Substitutions in a minibinder against a DUF2262 domain-containing protein

The target is a DUF2262 domain-containing protein from Oscillospiraceae.

Target sequence: MGHFVSIRGWIECEEGDIIFIKEIMDNFCRNYTKHFIKEETKKLYQKGWQIPNEFINWSAYIFYGADIREYHTDFIKDQIIAIAASNKEIEGYFHVDDDEGNIKVSWKLYKGELIVSERK

Starting binder, the first reference: SRREVILARVKSNPALSSMKELLKRYAGGDPEKVERALAIAYSSRDDDALEAAAREAGFSPSVTRAAKVLRRLFRRQ

Folding the sequences together gives this model.
């Protein structure tokens, strides 16, 4: 049994952000080489993204939910960092916990940054 | 050289490498535009400076947005 991290949360954006966010996600799946992640594994982890096909009024909410190998955390985290950096108006929040009790943090997208905070 | 430093940073960092490939696609594969955008992203102190340099260089909105991401990634070190 390996060390796993649970990543789950949401990103609030506008319709115009969706295309660029999808391109970041697709590009990371194709071109991310850190940790020698197999192509199949990257495709599996990307299934944790849930992107709406239609919008309700002016906002879109994108969700992520998956348990992944702890040593692959940066594959998802770096995507979220890139998404936050692409538009200061994008907001979001994620809970990130590991299965060994060593990691219990939040990731908050705010004003172009990803802010990591410990949770009690 | 500065160019060599930038390219080494990009090569060694998967997030920078990934975003450089997206930048290349937005730039239509133009290596001079990619090099200029990377240099602007590496040297700009904030988003306002980057936007001014991108406007002067005639960058599209897509190239500019990718450069903003690259600037933040360069600064994480």
């Amino acid at each position: 049994m390996g060390h796993f991290v649970s990543i789950r949360g949401w990103i609030e954006c506008e319709e115009g952000d969706i295309i660029f966010i999808k391109e970041i996600m697709d590009n990371f799946c194709r071109n991310y080489t850190k940790h020698f992640i197999k192509e199949e594994t990257k495709k599996l982890y990307q299934k944790g993204w849930q992107i709406p096909n239609e919008f309700i009024n002016w906002s879109a909410y994108i969700f992520y939910g998956a348990d992944i190998r702890e040593y692959h955390t940066d594959f998802i985290k770096d995507q979220i960092i890139a998404i936050a950096a692409s538009n200061k108006e994008i907001e979001g929040y994620f809970h990130v916990d590991d299965d060994e009790g060593n990691i219990k943090v939040s990731w908050k997208l705010y004003k172009g940054e990803l802010i990591v905070s410990e949770r009690k | 050289s500065r160019r060599e430093v930038i390219l080494a940073r990009v090569k060694s960092n998967p997030a920078l490498s990934s975003m450089k490939e997206l930048l290349k696609r937005y730039a239509g594969g133009d290596p001079e535009k990619v090099e200029r955008a990377l240099a602007i992203a590496y040297s700009s102190r904030d988003d306002d400076a980057l936007e001014a340099a991108a406007r002067e260089a005639g960058f599209s909105p897509s190239v500019t947005r990718a450069a903003k991401v690259l600037r933040r990634l360069f600064r994480r070190q």

All structures and effects described here are predictions from a structural model and have not been verified by experiment.

1. What happens to affinity when the binder's arginine 76 is changed to glutamine? Predicted affinity rises. Arg76, in binder helix 5, rests against target Ile81 but brings its positive charge near target Lys77. Neutral Gln76 only grazes Ile81, so relief of charge repulsion probably outweighs the lost packing. This variant becomes the reference.

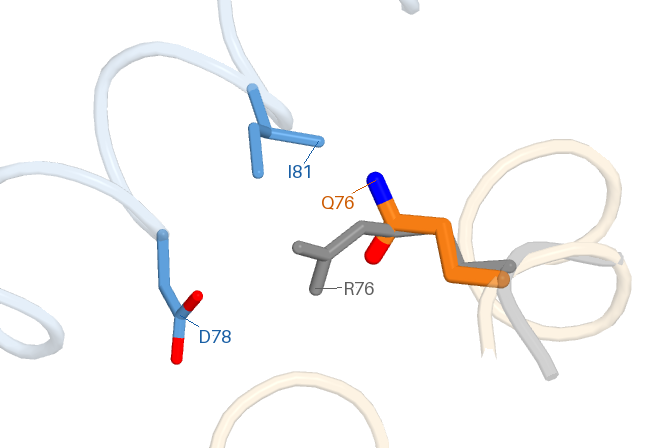
Arginine 76 (gray) to glutamine (orange), with target Asp78 and Ile81 (blue). Dashes in these pictures mark polar contacts in a single prediction; the text follows the consensus of the predictions, so the two can differ.

2. Does changing alanine 66 to valine compromise binding? No, it is predicted to strengthen it. Ala66, also in helix 5, hardly reaches target Phe20, whereas the larger valine packs against it, plausibly covering more hydrophobic surface. Elsewhere, binder Met19 trades target Phe28 for Ile24 and Ala82. Val66 joins the reference.

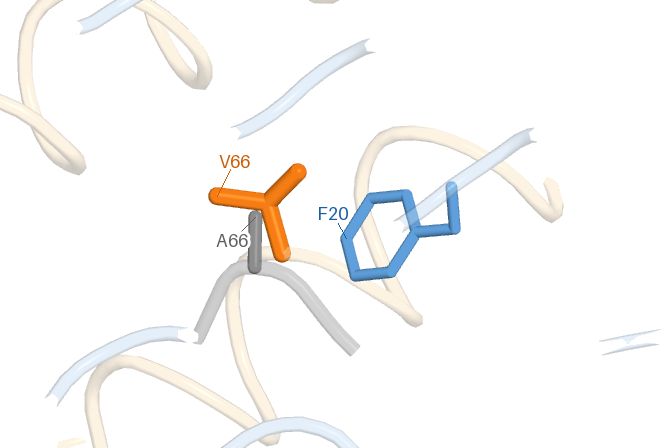
Alanine 66 to valine, with target Phe20.

3. Could changing serine 18 to asparagine boost binding? No, it is expected to reduce binding. Both residues at this helix 2 position hydrogen-bond to target Asn27 and lie against target Phe28, so their own contacts do not explain the loss. Nearby changes may contribute, as binder Met19 leaves target Ala82. The reference keeps Ser18.

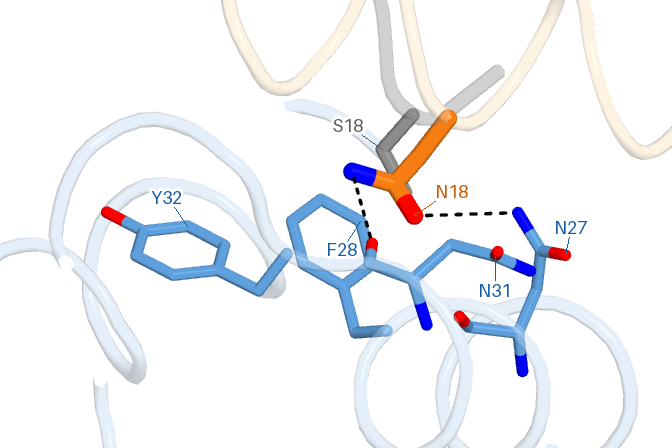
Serine 18 to asparagine, with target Asn27, Phe28, Asn31 and Tyr32.

4. How does changing leucine 22 to tyrosine alter recognition of the target? Predicted recognition worsens sharply. Leu22, in helix 2, packs against target Asn27 and hydrogen-bonds to it through the binder's backbone. With tyrosine, the binder cannot be placed reliably on the target. The ring may be too bulky here, but there are no dependable contacts to confirm this. Leu22 stays.

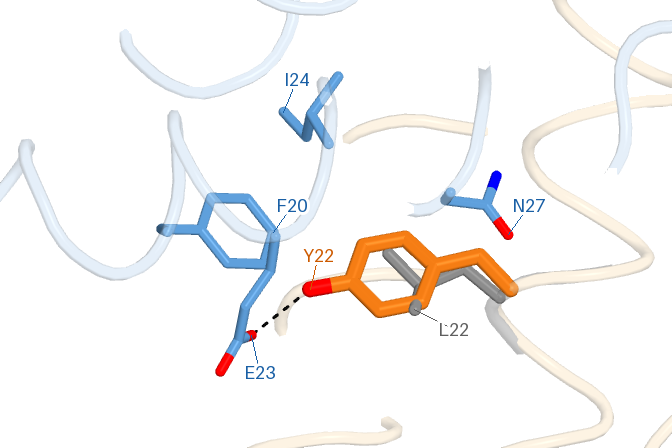
Leucine 22 to tyrosine, with target Phe20, Glu23, Ile24 and Asn27.

5. What happens to affinity when methionine 19 is changed to tyrosine? Computed affinity falls steeply. Met19, in helix 2, touches target Ile24 and Ala82. Tyrosine keeps both, adds target Phe20 and hydrogen-bonds to the Ala82 backbone. However, binder Val69 loses Phe20 and binder Arg72 loses its packing against target Ala85, suggesting that the rigid ring gains contacts at its neighbours' expense. Met19 stays.

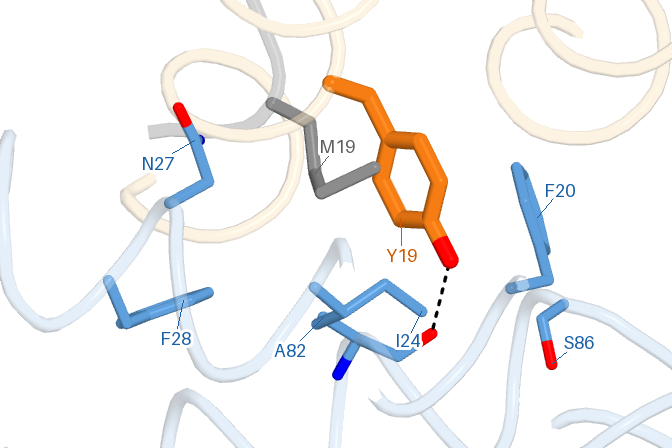
Methionine 19 to tyrosine, with target Phe20, Ile24, Phe28 and Ala82.

6. Does changing leucine 22 to arginine compromise binding? Yes, modelled binding is severely compromised. The reference holds Leu22 against target Asn27, but this variant has no trustworthy bound arrangement. Although target Glu23 might seem a partner for arginine, a long, charged side chain apparently suits this site poorly. The reference is unchanged.

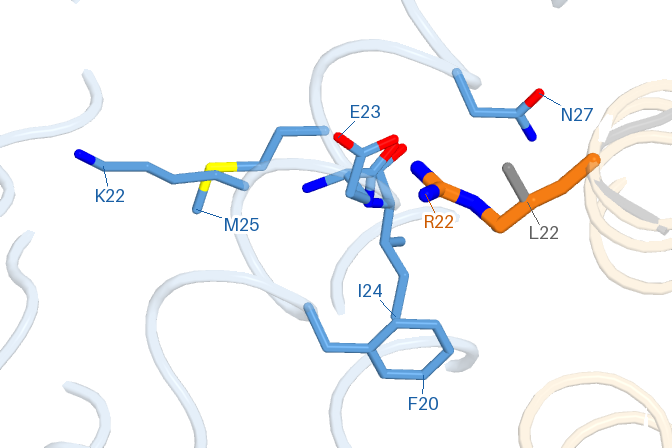
Leucine 22 to arginine, laid onto the reference pose, with target Phe20, Glu23, Ile24 and Asn27.

7. Could changing valine 69 to methionine boost binding? No, it is predicted to reduce binding greatly. Val69, in helix 5, sits against target Phe20, Ala85 and Ser86, and methionine also reaches target Ile24 and Ala82. Meanwhile, binder Leu22 loses its packing and hydrogen bond with target Asn27. The longer side chain may disturb the seating of helix 2. Val69 is retained.

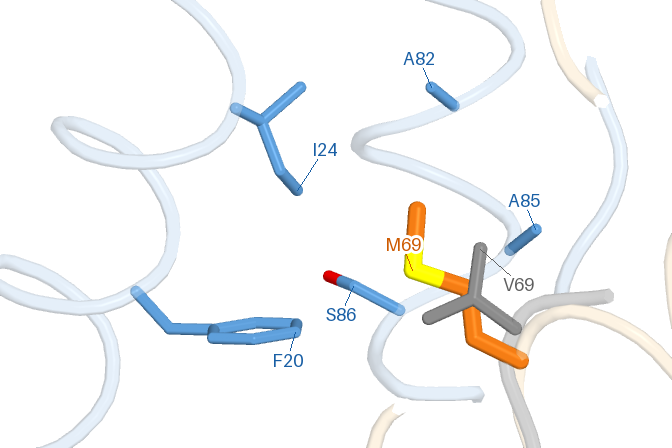
Valine 69 to methionine, with target Phe20, Ile24, Ala82, Ala85 and Ser86.

8. How does changing leucine 22 to valine together with tyrosine 26 to methionine alter recognition? Modelled recognition becomes much worse. In the reference, Leu22 meets target Asn27, while Tyr26, a helical turn away, only brushes target Phe20 and Glu23. The variant has no reliable placement, so the loss cannot be traced to a contact or to either substitution alone. Neither is kept.

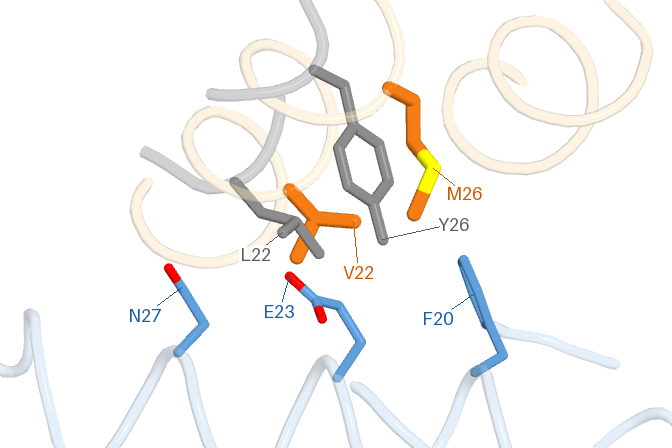
Leucine 22 to valine and tyrosine 26 to methionine, with target Phe20, Glu23 and Asn27.

9. What happens to affinity on changing arginine 25 to histidine and glutamine 76 to methionine? Predicted affinity drops sharply. Arg25, in helix 2, lies near the similarly charged target Arg30, while histidine makes no lasting contact. In the current reference, Gln76 touches target Glu113 and hydrogen-bonds to the backbone of target Gly112. Methionine keeps only the Glu113 contact. Losing that bond may matter, but the substitutions cannot be judged separately. Both are dropped.

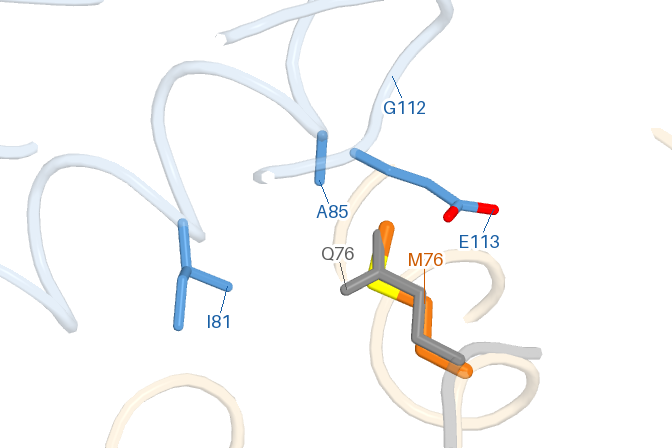
Glutamine 76 to methionine, with target Ile81, Ala85, Gly112 and Glu113.

10. Does changing arginine 72 to glutamate compromise binding? Yes, computed binding weakens. Arg72, in helix 5, lies against target Ala85 and Lys88 and hydrogen-bonds to the Ala85 backbone. Glutamate still touches Ala85 and forms a salt bridge with Lys88, but cannot donate that hydrogen bond. The new charge pair seems not to repay the loss. Arg72 stays.

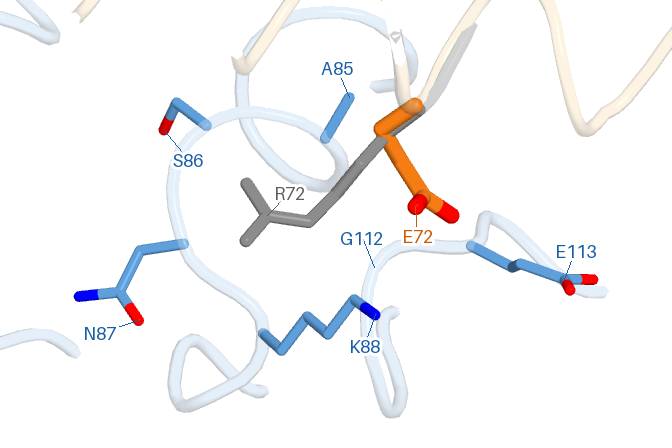
Arginine 72 to glutamate, with target Ala85, Ser86, Lys88 and Glu113.

11. Could changing serine 18 to leucine along with arginine 72 to isoleucine boost binding? No, the pair is expected to reduce it. Leu18 spreads across target Asn27, Phe28, Asn31 and Tyr32 but loses serine's side-chain hydrogen bond to Asn27. Ile72 touches target Ala85 without bonding to its backbone. Giving up these bonds is a plausible cause, though either substitution could be responsible. Neither is carried forward.

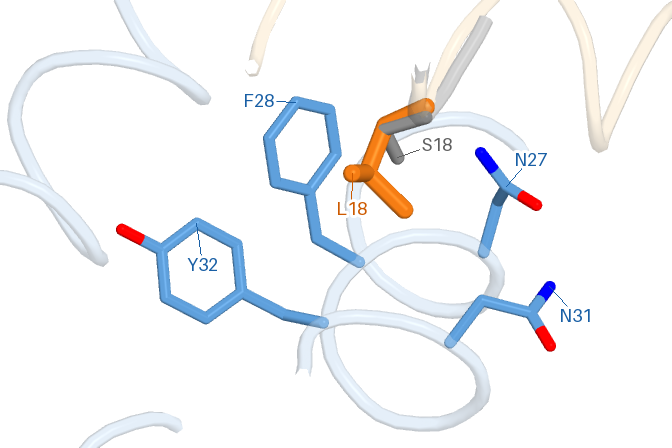
Serine 18 to leucine, with target Asn27, Phe28, Asn31 and Tyr32.

12. How does changing glutamine 76 to tyrosine alter recognition? Predicted recognition worsens. Tyrosine exchanges glutamine's contacts with target Gly112 and Glu113 for packing against target Ile81 and a hydrogen bond to the backbone of target Leu114. That exchange does not clearly explain the result, although a smaller, flexible amide may fit better here. Gln76 stays.

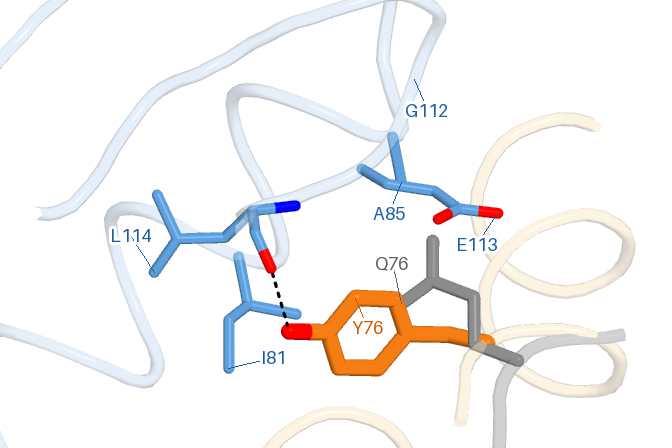
Glutamine 76 to tyrosine, with target Ile81, Gly112, Glu113 and Leu114.

13. What happens to affinity when leucine 22 is changed to serine? Computed affinity holds about steady. Serine gives up leucine's packing against target Asn27 and hydrogen-bonds to both Asn27 and target Glu23. These polar contacts may roughly make up for the lost bulk. With no clear gain, the reference keeps Leu22.

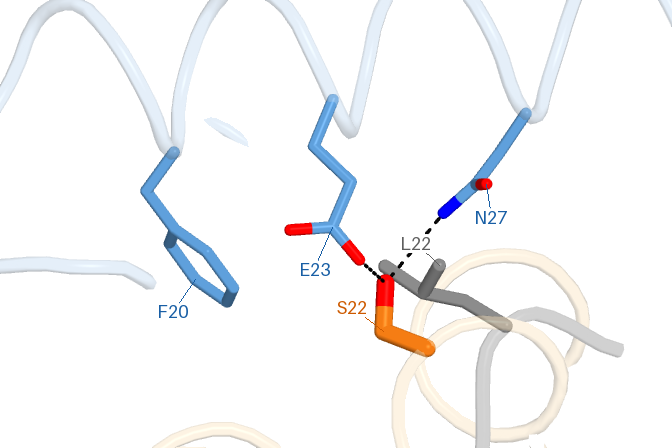
Leucine 22 to serine, with target Phe20, Glu23 and Asn27.

14. Does changing proline 14 to alanine compromise binding? No, modelled binding strengthens. Both residues at this helix 2 position touch target Tyr32 and Lys34. The new contacts lie elsewhere: binder Ile6 meets target Ile115, and binder Leu7 touches target Ser117 and forms a backbone-to-backbone hydrogen bond with target Val116. Removing proline's constraint may let the preceding segment rearrange. Ala14 enters the reference.

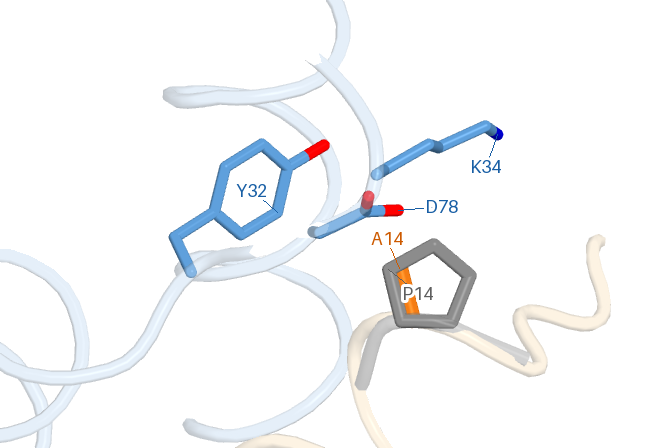
Proline 14 to alanine, with target Tyr32, Lys34 and Asp78.

15. Could changing leucine 22 to serine boost binding now that Ala14 is present? No, it is predicted to reduce binding greatly. Leu22 still rests against target Asn27 in this reference, though without its backbone hydrogen bond, and the serine variant has no dependable bound arrangement. The same substitution is tolerated alongside Pro14, so the Ala14 binder may rely more on leucine's packing. Leu22 stays.

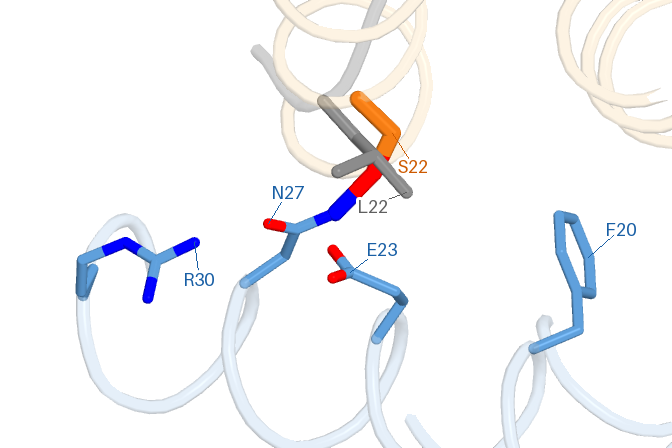
Leucine 22 to serine, with target Phe20, Glu23, Asn27 and Arg30.

16. How does changing glutamate 21 to asparagine together with valine 69 to threonine alter recognition? Predicted recognition improves. Glu21, in helix 2, touches target Asn31, whereas Asn21 hydrogen-bonds to target Glu23 and Asn27. A neutral amide presumably approaches Glu23 more easily than an acid does. Thr69, similar in size to valine, keeps target Ala85 and Ser86 but leaves Phe20. The whole binder shifts, bringing its Ala14 and Ala15 against target Phe28 and releasing the contacts made by its Ile6 and Leu7. Neither substitution can take sole credit, and both are kept.

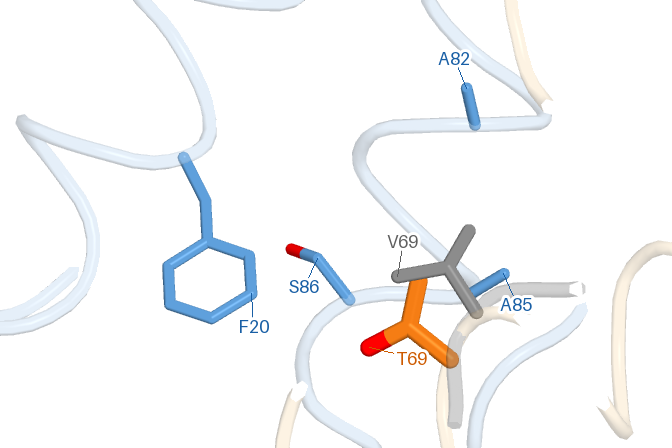
Valine 69 to threonine, with target Phe20, Ala82, Ala85 and Ser86.

This last variant is the best overall and is predicted to bind far better than the starting design, with a confidently modelled interface. It combines proline 14 to alanine, glutamate 21 to asparagine, alanine 66 to valine, valine 69 to threonine and arginine 76 to glutamine.

Final binder: SRREVILARVKSNAALSSMKNLLKRYAGGDPEKVERALAIAYSSRDDDALEAAAREAGFSPSVTRVAKTLRRLFRQQ

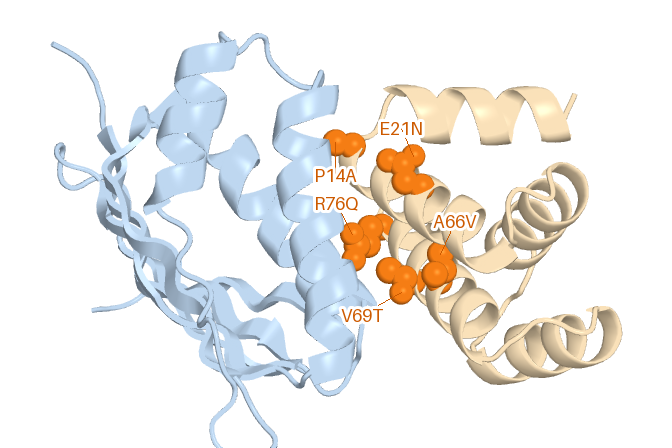
The final complex, with the target pale blue, the binder pale orange and the side chains that differ from the start as orange spheres.

The predictions favor a binder that covers the target's Phe20, Ile24, Phe28, Ala82 and Ala85 with small or medium nonpolar side chains. Helix 2 supplies Ala14 and Ala15 against target Phe28, with Met19 and Leu22 against target Phe20. Helix 5 adds Val66 against Phe20 and Leu73 against target Ala82 and Ala85. Around target Glu23 and Asn27, the favored binder residues are small, neutral and polar: Ser17, Ser18 and Asn21.

Near target Ala85 and Ser86, the predictions favor a compact, branched residue at binder position 69, with Arg72 and Arg65 donating hydrogen bonds to the target backbone. Salt bridges join binder Arg65 to target Asp17 and binder Asp47 to target Lys88, though no variant tests them. At binder position 76, glutamine is preferred to arginine or tyrosine, even though it is not among the final design's main contacts.

The predictions disfavor tyrosine at binder position 19, methionine at 69, asparagine at 18 and glutamate at 72. They also argue against replacing Leu22, where serine is tolerated in only one of the two backgrounds tried. Extra contacts from a larger side chain are a poor guide here, since they can come with losses elsewhere in the interface.